Mutational analysis of a minibinder against an Acinetobacter H-NS family protein

Target, an H-NS histone family protein from Acinetobacter: MSNLKETKAEDIDLSNLTVEQLKDMQHQIEIELQNKEREEVIGLYEVMESQAQALGFENLEALRAKYDEYIAEKKKSSKRRTPVVPVYRNKANEKETWTGRGKPPRWLNNIAQERGVDVSTILEEFRI

Starting binder, a 65-residue minibinder: SFSREEMRKIISDFYFFVPINKIVISAIRKSGKLSGEEKRELIRKARQTIRRLERVARRFERKLQ

This is the structural model for those sequences.
């Protein structure tokens, strides 16, 4: 009589196996897990390559290069947009400002040169 | 079976592709050319891809610890 009963986890009795048999099963499970992991990694690379090509890139490396470029430009734009409060302003042109940090701007150097003095000599005149 | 160097490269590539899939999901949601059913299926697949990428990457990170 054929019994098509499906095996459940609780139906598996490992207590009848020797230590050697249990170690052999463990080894075979480990091998199969490594095989499945390798297959999963390969499959995910195939998905990523397919997606890169669908986006119009030759390969994954080309997509990564473009994404890195995009991120670098975003950081550069964000850095320029970081609010730094101006400390000095040219009274002749309200758009010409300086935070007081780093190298003096050209508009301030030009004024200092026209007056024949160092920027530090005239700086307080332009303080906001 | 993967060397430590191979695992590091895989982790880097997989974590890089997570935000790519998030960008793709956002574009799918905004599409006027896809039906609602098409959007749901494509987003489901992209989310599944994200979960797989993160799961493998985290597993490899633990192995490198």
């Amino acid at each position: 009589m054929s019994n098509l009963k499906e095996t459940k986890a609780e139906d598996i009795d490992l207590s009848n196996l020797t230590v050697e048999q249990l170690k052999d099963m463990q080894h075979q499970i480990e091998i199969e897990l490594q095989n499945k992991e390798r297959e999963e990694v390969i499959g995910l690379y195939e998905v990523m390559e397919s997606q890169a090509q669908a986006l119009g890139f030759e390969n994954l490396e080309a997509l990564r290069a473009k994404y890195d470029e995009y991120i670098a430009e975003k950081k550069k734009s964000s850095k320029r947009r970081t609010p730094v409060v101006p400390v000095y302003r040219n009274k002749a042109n309200e758009k010409e400002t300086w935070t007081g940090r780093g190298k003096p701007p050209r508009w301030l150097n030009n004024i200092a040169q026209e007056r024949g003095v160092d920027v530090s000599t005239i700086l307080e005149e332009f303080r906001i | 079976s993967f060397s430590r160097e191979e695992m590091r490269k895989i982790i880097s590539d997989f974590y890089f592709f997570v935000p790519i899939n998030k960008i793709v999901i956002s574009a799918i949601r905004k599409s006027g050319k896809l039906s609602g059913e098409e959007k749901r299926e494509l987003i489901r697949k992209a989310r599944q891809t994200i979960r797989r990428l993160e799961r493998v990457a985290r597993r490899f990170e633990r192995k490198l610890q």

The site is a helical surface of the target running from Q34 to Y70. Its largely hydrophobic middle includes V41, L44, Y45, M48, L60 and L63, with the acidic E37 and E40 on one side and R64, Y67 and D68 on the other. The binder meets it with two helices and an N-terminal loop. All structures and changes in binding described here are computed predictions, not measurements. Each variant is made from and compared with the template, the best design so far, which is initially the starting binder. Mutations always refer to the binder.

(1) S12F/F14Y alters helix 1, where S12 hydrogen-bonds to target R64 and F14 rests against target V41, L44, Y45 and M48. The binder carrying this pair is predicted to match the template, which is kept. F12 lies against target R64, while Y14 gives up target M48 and adds a hydrogen bond to the backbone of V41. Tyrosine appears able to preserve most of the original ring's packing in this setting.

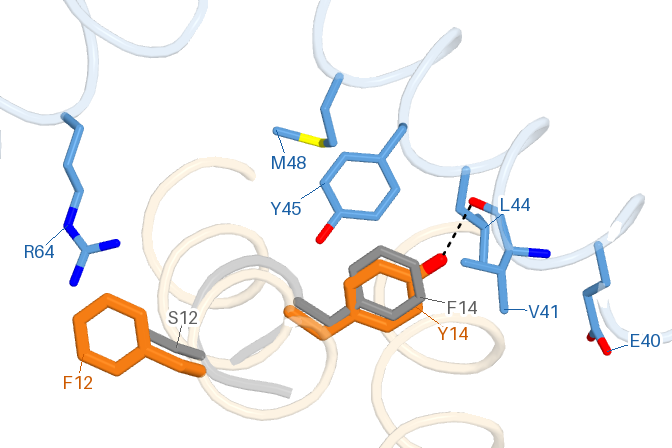
S12F/F14Y, with old side chains in gray, new ones in orange, and target residues including V41, Y45 and R64 in blue. These views use one predicted model apiece and draw its polar contacts as dashes; a bond that most other predictions lack is treated as absent in the text.

(2) K9R/F60L replaces K9, which only grazes target Y45, and F60, which lies against target E37 and V41. The mutations are expected to make the binder neither tighter nor looser, and are not carried forward. R9 stays as peripheral as the lysine, and the new leucine only brushes target E37. The packing supplied by the ring at binder position 60 thus seems dispensable.

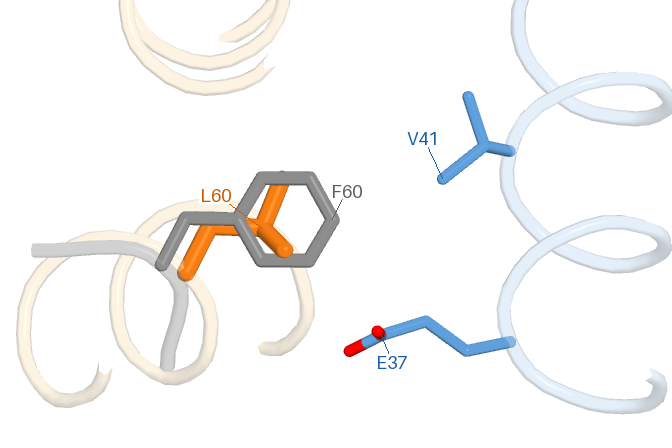
F60L beside target E37 and V41.

(3) F14W/F16W/F60W enlarges three aromatic residues. F14 covers the target patch around L44 and Y45, F16 contacts target L63, R64 and Y67, and F60 meets target E37 and V41. With these mutations applied, predicted binding is greatly reduced, and the template stands. The variant cannot be placed reliably on the target, so its contacts are unknown. One or more indole rings may be too bulky for the interface, but their effects cannot be separated.

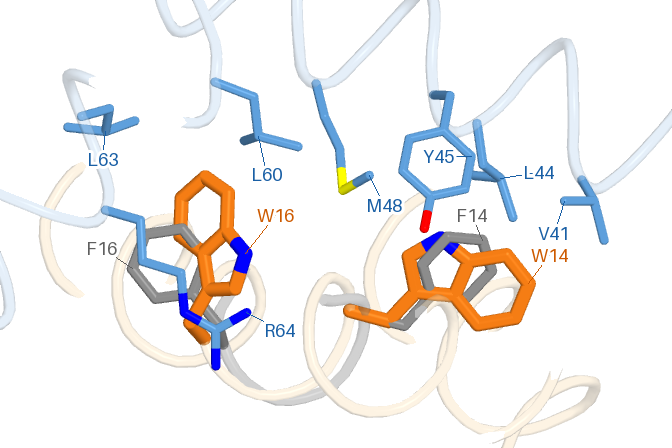
F14W and F16W, with the variant laid onto the template's pose, near target V41, Y45, M48, L63 and R64.

(4) S1F/I20L/K63N changes loop residue S1, which skims target R38, helix 1 residue I20, which rests on target Y67, and helix 2 residue K63, which forms a salt bridge with target E37. In terms of modelled binding, this is a step backward, and the variant is set aside. The F1 backbone hydrogen-bonds to target R38, L20 shifts to target M48 and L63, and N63 has no lasting contact. Loss of the salt bridge is a plausible cause, although the central packing also changes, with binder F14 leaving target M48 and binder F17 leaving target L63.

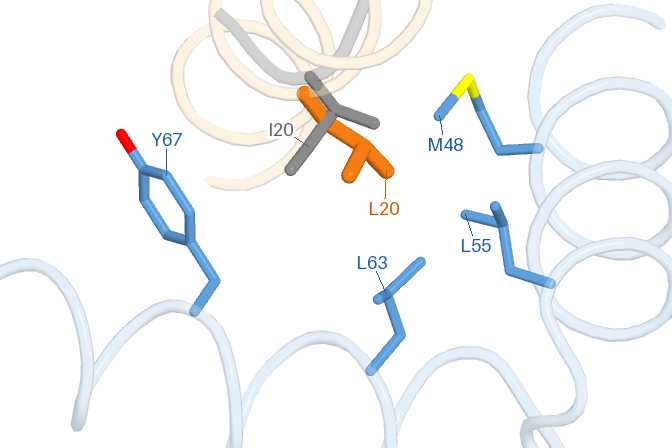
I20L among target M48, L55, L63 and Y67.

(5) V24M/T49I/K63R involves V24 in helix 1, which has no stable target contact, T49 in helix 2, which just reaches target V47, and K63, the partner of target E37. What these mutations produce is tighter predicted binding, and the variant becomes the template. M24 reaches target Q51 and L55, I49 settles against target V47, and R63 keeps the salt bridge. Binder P19 also gains contact with target Y67. Larger nonpolar side chains may extend the buried surface while the charge pairing is preserved, but no single mutation can be credited.

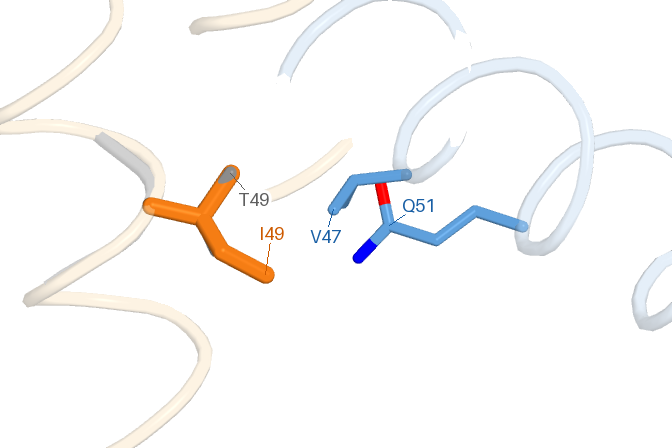
T49I near target V47 and Q51, with the old binder laid onto the new pose.

(6) F14K/R52Q/E61D replaces F14 on the target's hydrophobic patch, R52 in helix 2, which leans on target L44, and E61, which has no persistent contact. The complex with this variant is predicted to bind far less tightly than that with the template, and the mutations are dropped. No dependable binding arrangement emerges. F14K is the likeliest cause, since it would put a charge where an aromatic ring covers nonpolar surface, though it is not tested alone.

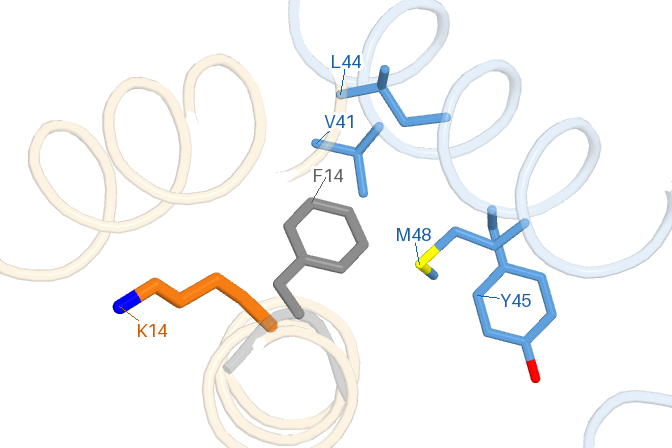
F14K with target V41, L44, Y45 and M48.

(7) R52N/E54L removes two charges from helix 2, where R52 touches target L44 and E54 makes no steady contact. The binder carrying them performs about as well as the template in the prediction and does not replace it. N52 still touches target L44, and L54 remains unengaged. The contact at binder position 52 apparently needs neither the length nor the charge of arginine.

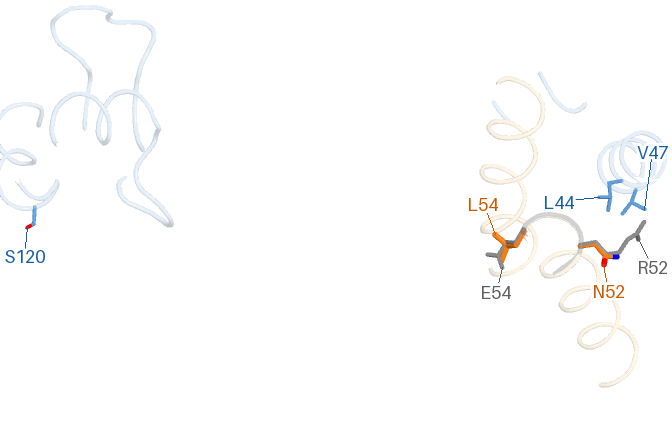
R52N/E54L with target L44, V47 and S120.

(8) I49Q/R52L/R55H changes I49, which lies on target V47, R52, which lies on target L44, and R55, which forms a salt bridge with target E40. The set likely leaves the binder neither tighter nor looser, as computed, so the template is unchanged. Q49 and L52 keep the same partners, H55 only skims target E40, and binder V56 gains target L44. These positions seem permissive, although added nonpolar packing could be offsetting the lost salt bridge.

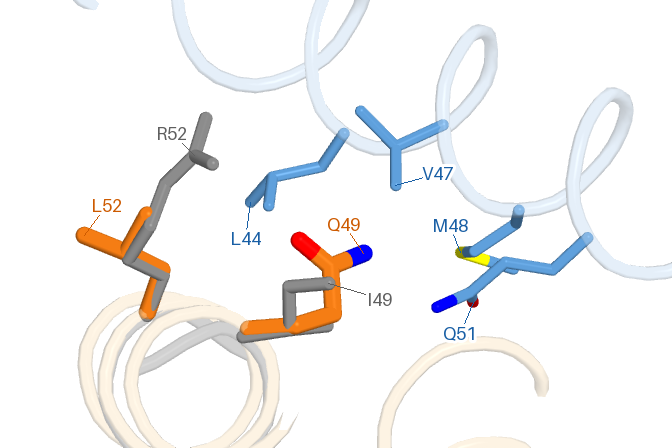
I49Q and R52L facing target L44, V47, M48 and Q51.

(9) F2L/F14Y/R58M alters loop residue F2, which covers target E37, R38 and V41, together with F14 on the central patch and R58, which has no regular partner. With these mutations applied, binding is predicted to fall sharply, and the template is retained. L2 keeps only target E37, Y14 has no stable contact, and binder F17 loses target L63, while binder S1 and E6 make new polar contacts with target R38. Because F14Y is tolerated in variant 1, tyrosine alone is an unlikely explanation. The smaller residue at position 2, perhaps in combination with Y14, may unsettle the packing around target V41.

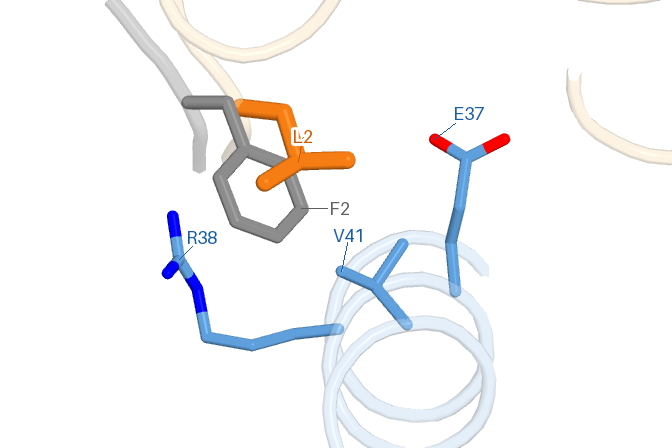
F2L next to target E37, R38 and V41.

(10) F16Q/F17W/I20K changes a cluster on helix 1. F16 contacts target L63, R64 and Y67, F17 sits among target M48, Q51, L60 and L63, and I20 rests on target Y67. For predicted binding, this is a large step backward, and it is not adopted. Q16 scarcely reaches target Y67, W17 adds target A52 and a hydrogen bond to Q51, and K20 lies against target L63. Binder S12 and P19 lose their contacts with target R64 and Y67, respectively. A bulkier ring at 17 and a charge beside a target leucine may together displace this part of the helix, though the individual contributions are unresolved.

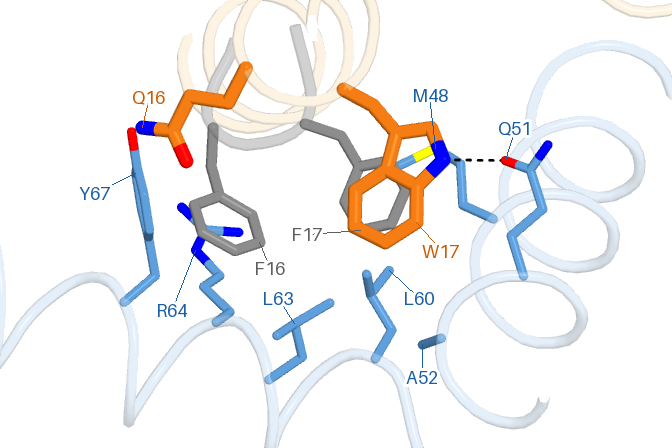
F16Q and F17W among target M48, Q51, L60, L63 and Y67.

(11) E54H/E61V replaces two helix 2 glutamates, neither in steady contact with the target. The pair yields essentially unaltered binding in the model, and the template stays. Neither new residue engages the target, and binder L53 loses target M48 without evident cost. Both mutated positions probably lie too far from the site to matter much.

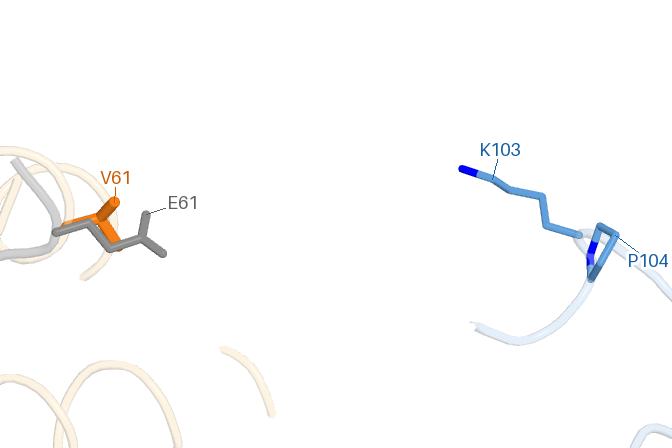
E61V with target K103 and P104.

(12) S12E/F14V/V56K changes S12, hydrogen-bonded to target R64, F14, which spans target V41, L44, Y45 and M48, and V56 in helix 2, which touches target E40. The resulting complex is expected to hold less tightly than the template's, and the variant is discarded. E12 forms a salt bridge with target R64, and K56 pairs with target E37 and E40 while lying along V41 and L44. However, V14 retains only target M48, binder L53 loses target L44, and binder R55 loses target E40. The new charge pairs apparently cannot make up for the lost central packing.

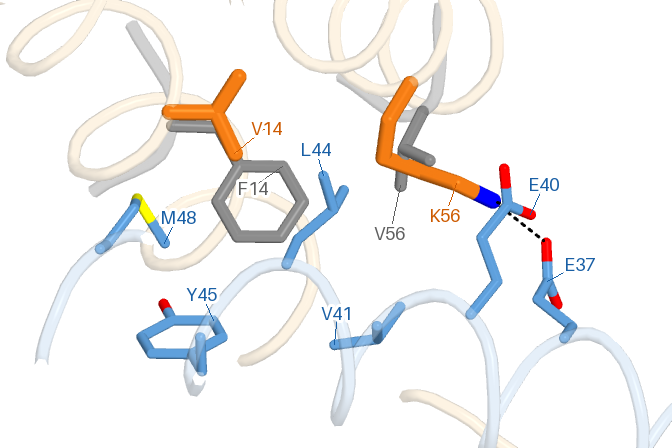
F14V and V56K with target E37, E40, V41, L44, Y45 and M48.

(13) D13F/F14M replaces D13, which packs against and hydrogen-bonds to target Y45 and forms a salt bridge with target R64, along with its neighbour F14 on the hydrophobic patch. The binder carrying this pair is predicted to underperform the template by a wide margin and is not kept. Its position on the target is too uncertain to assign contacts. Phenylalanine cannot reproduce the polar bonds of aspartate, and methionine lacks a flat ring, so either mutation or both could be responsible.

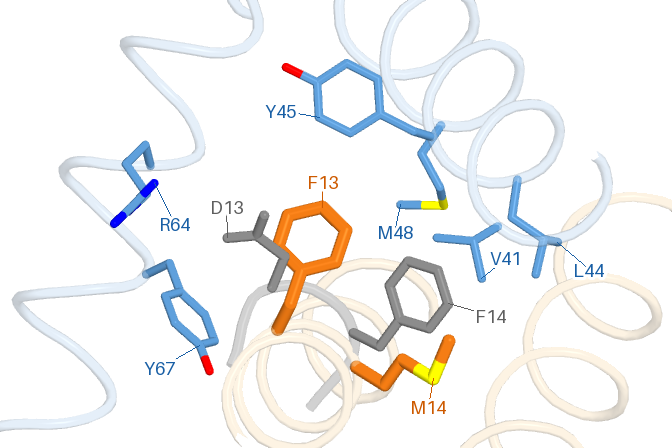
D13F/F14M with target V41, L44, Y45, M48 and R64.

(14) M24R/E54M exchanges M24, which contacts target Q51 and L55, and the unengaged E54. These mutations are predicted to make the binder neither stronger nor weaker, leaving the template in place. R24 keeps target Q51 but not L55, M54 finds no partner, and binder D13 gains target L60. The methionine's contact with target L55 therefore appears not to be essential.

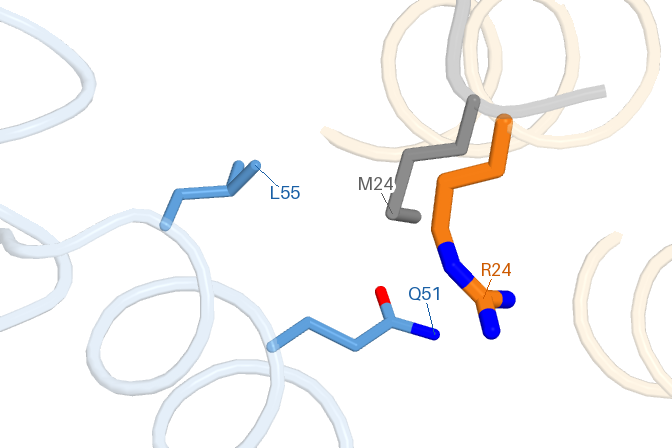
M24R beside target Q51 and L55.

(15) R55F/R63S replaces two helix 2 arginines that form salt bridges with target E40 and E37, respectively. With both applied, modelled binding is reduced, and the template is kept. Neither F55 nor S63 holds a target contact, and binder R59 loses its bridge to target E40 as binder R52 gains one. Reduced positive charge facing the acidic patch is the probable cause. Position 63 may matter more, since variant 8 tolerates loss of the R55 bridge, whereas variant 4 also lacks the charge at 63 and fares worse.

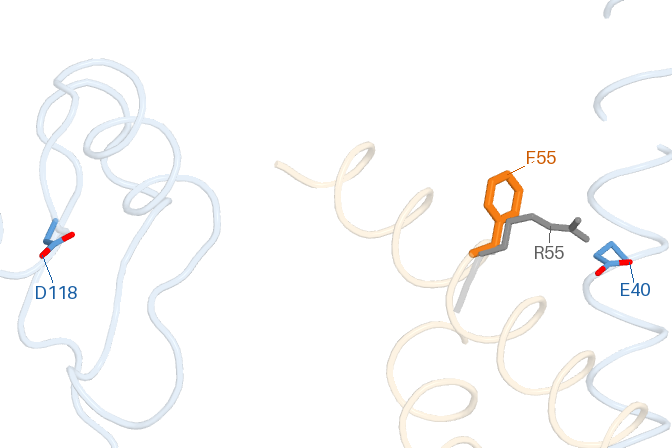
R55F with target E40 and D118.

(16) I10S/R58M changes I10 in helix 1, which lies against target V41 and Y45, and R58, which has no lasting contact. In terms of predicted binding, this is neither a gain nor a loss, and it is not carried forward. S10 hydrogen-bonds to target Y45. Binder F14 loses target V41, while binder D13 and V56 gain target L60 and L44, respectively. The hydrogen bond and these small adjustments may balance the missing isoleucine packing.

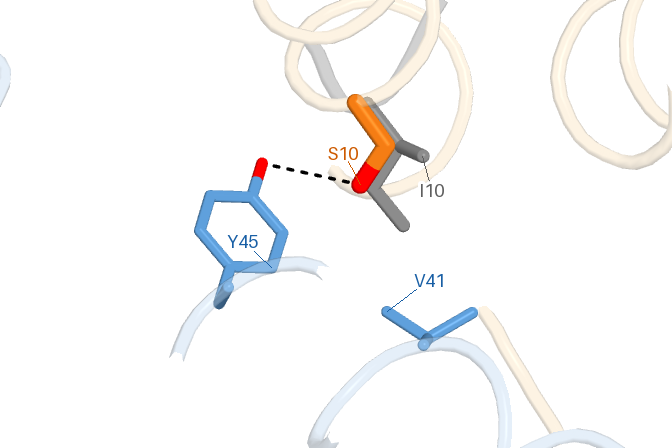
I10S near target V41 and Y45.

(17) R51D/R58Q removes two helix 2 arginines, neither of which engages the target consistently. What the pair produces is about the same computed binding, so the template remains. D51 and Q58 are likewise without partners. Comparison with variant 15 suggests that the placement of positive charge matters more than the binder's net charge.

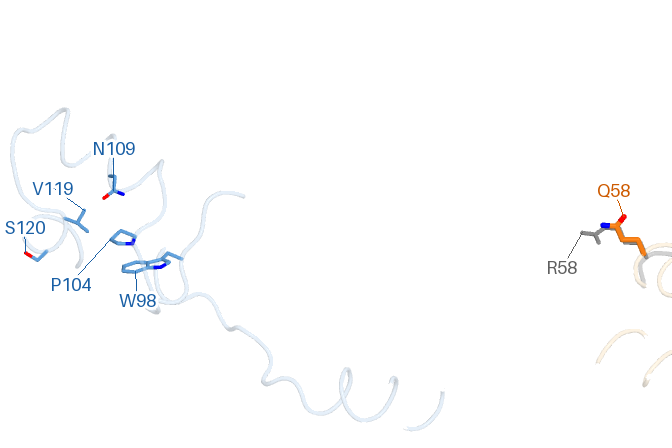
R58Q with target W98, P104, N109, V119 and S120.

(18) F16Q/Q48N changes F16, which lies across target L63, R64 and Y67, and Q48 in helix 2, which has no stable contact. The complex with this variant is predicted to bind more tightly, and the variant becomes the template. Q16 hydrogen-bonds to target R64 and D68 while still packing against R64 and Y67, and N48 stays unengaged. Nearby contacts shift: binder S12 loses its bond to target R64, F14 loses target M48, and F17 trades target Q51 for Y45. The contacts point to Q16 suiting this polar edge, although it is not tested alone. The same mutation forms no such bonds in variant 10, which suggests that it depends on its neighbours at binder positions 17 and 20.

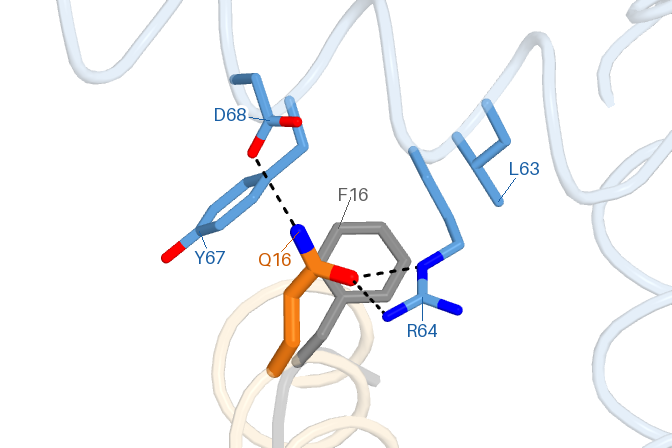
F16Q with target L63, R64, Y67 and D68.

The best design overall is variant 18, which carries V24M/T49I/K63R together with F16Q/Q48N. It is predicted to bind better than the starting binder, and its interface is modelled with confidence.

Final binder: SFSREEMRKIISDFYQFVPINKIMISAIRKSGKLSGEEKRELIRKARNIIRRLERVARRFERRLQ

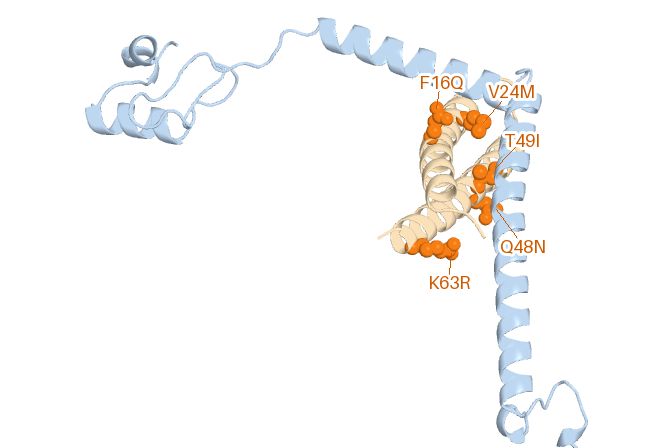
The whole final complex, with the target in pale blue, the binder in pale orange, and side chains that differ from the start as orange spheres.

Against this target, the predictions favor an aromatic centre flanked by matched polar groups. Binder F14 and F17 cover target V41, L44, Y45, M48 and L60, supported by F2 near target V41 and I20 on target L63 and Y67. Phenylalanine is the safest choice at 14: tyrosine is tolerated in one combination but not another, and every variant with tryptophan, lysine, valine or methionine there fares worse. Shrinking F2, enlarging F17 and placing a charge at 20 are also best avoided, with the caveat that all of these changes occur alongside other mutations.

At the polar edge, the predictions favor keeping binder D13 against target Y45 and R64, and placing glutamine at 16 to hydrogen-bond with target R64 and D68. Opposite target E37 and E40, they favor basic residues at binder positions 55, 59 and 63, with the clearest case for retaining the charge at 63. Methionine at 24 and isoleucine at 49 extend the modelled interface toward target L55 and V47, although long polar side chains are also accepted there. Binder positions 10, 52 and 60 tolerate some smaller residues, and 51, 54, 58 and 61 appear to offer little to gain. Additional salt bridges are not favored when they come at the expense of the aromatic packing at the centre.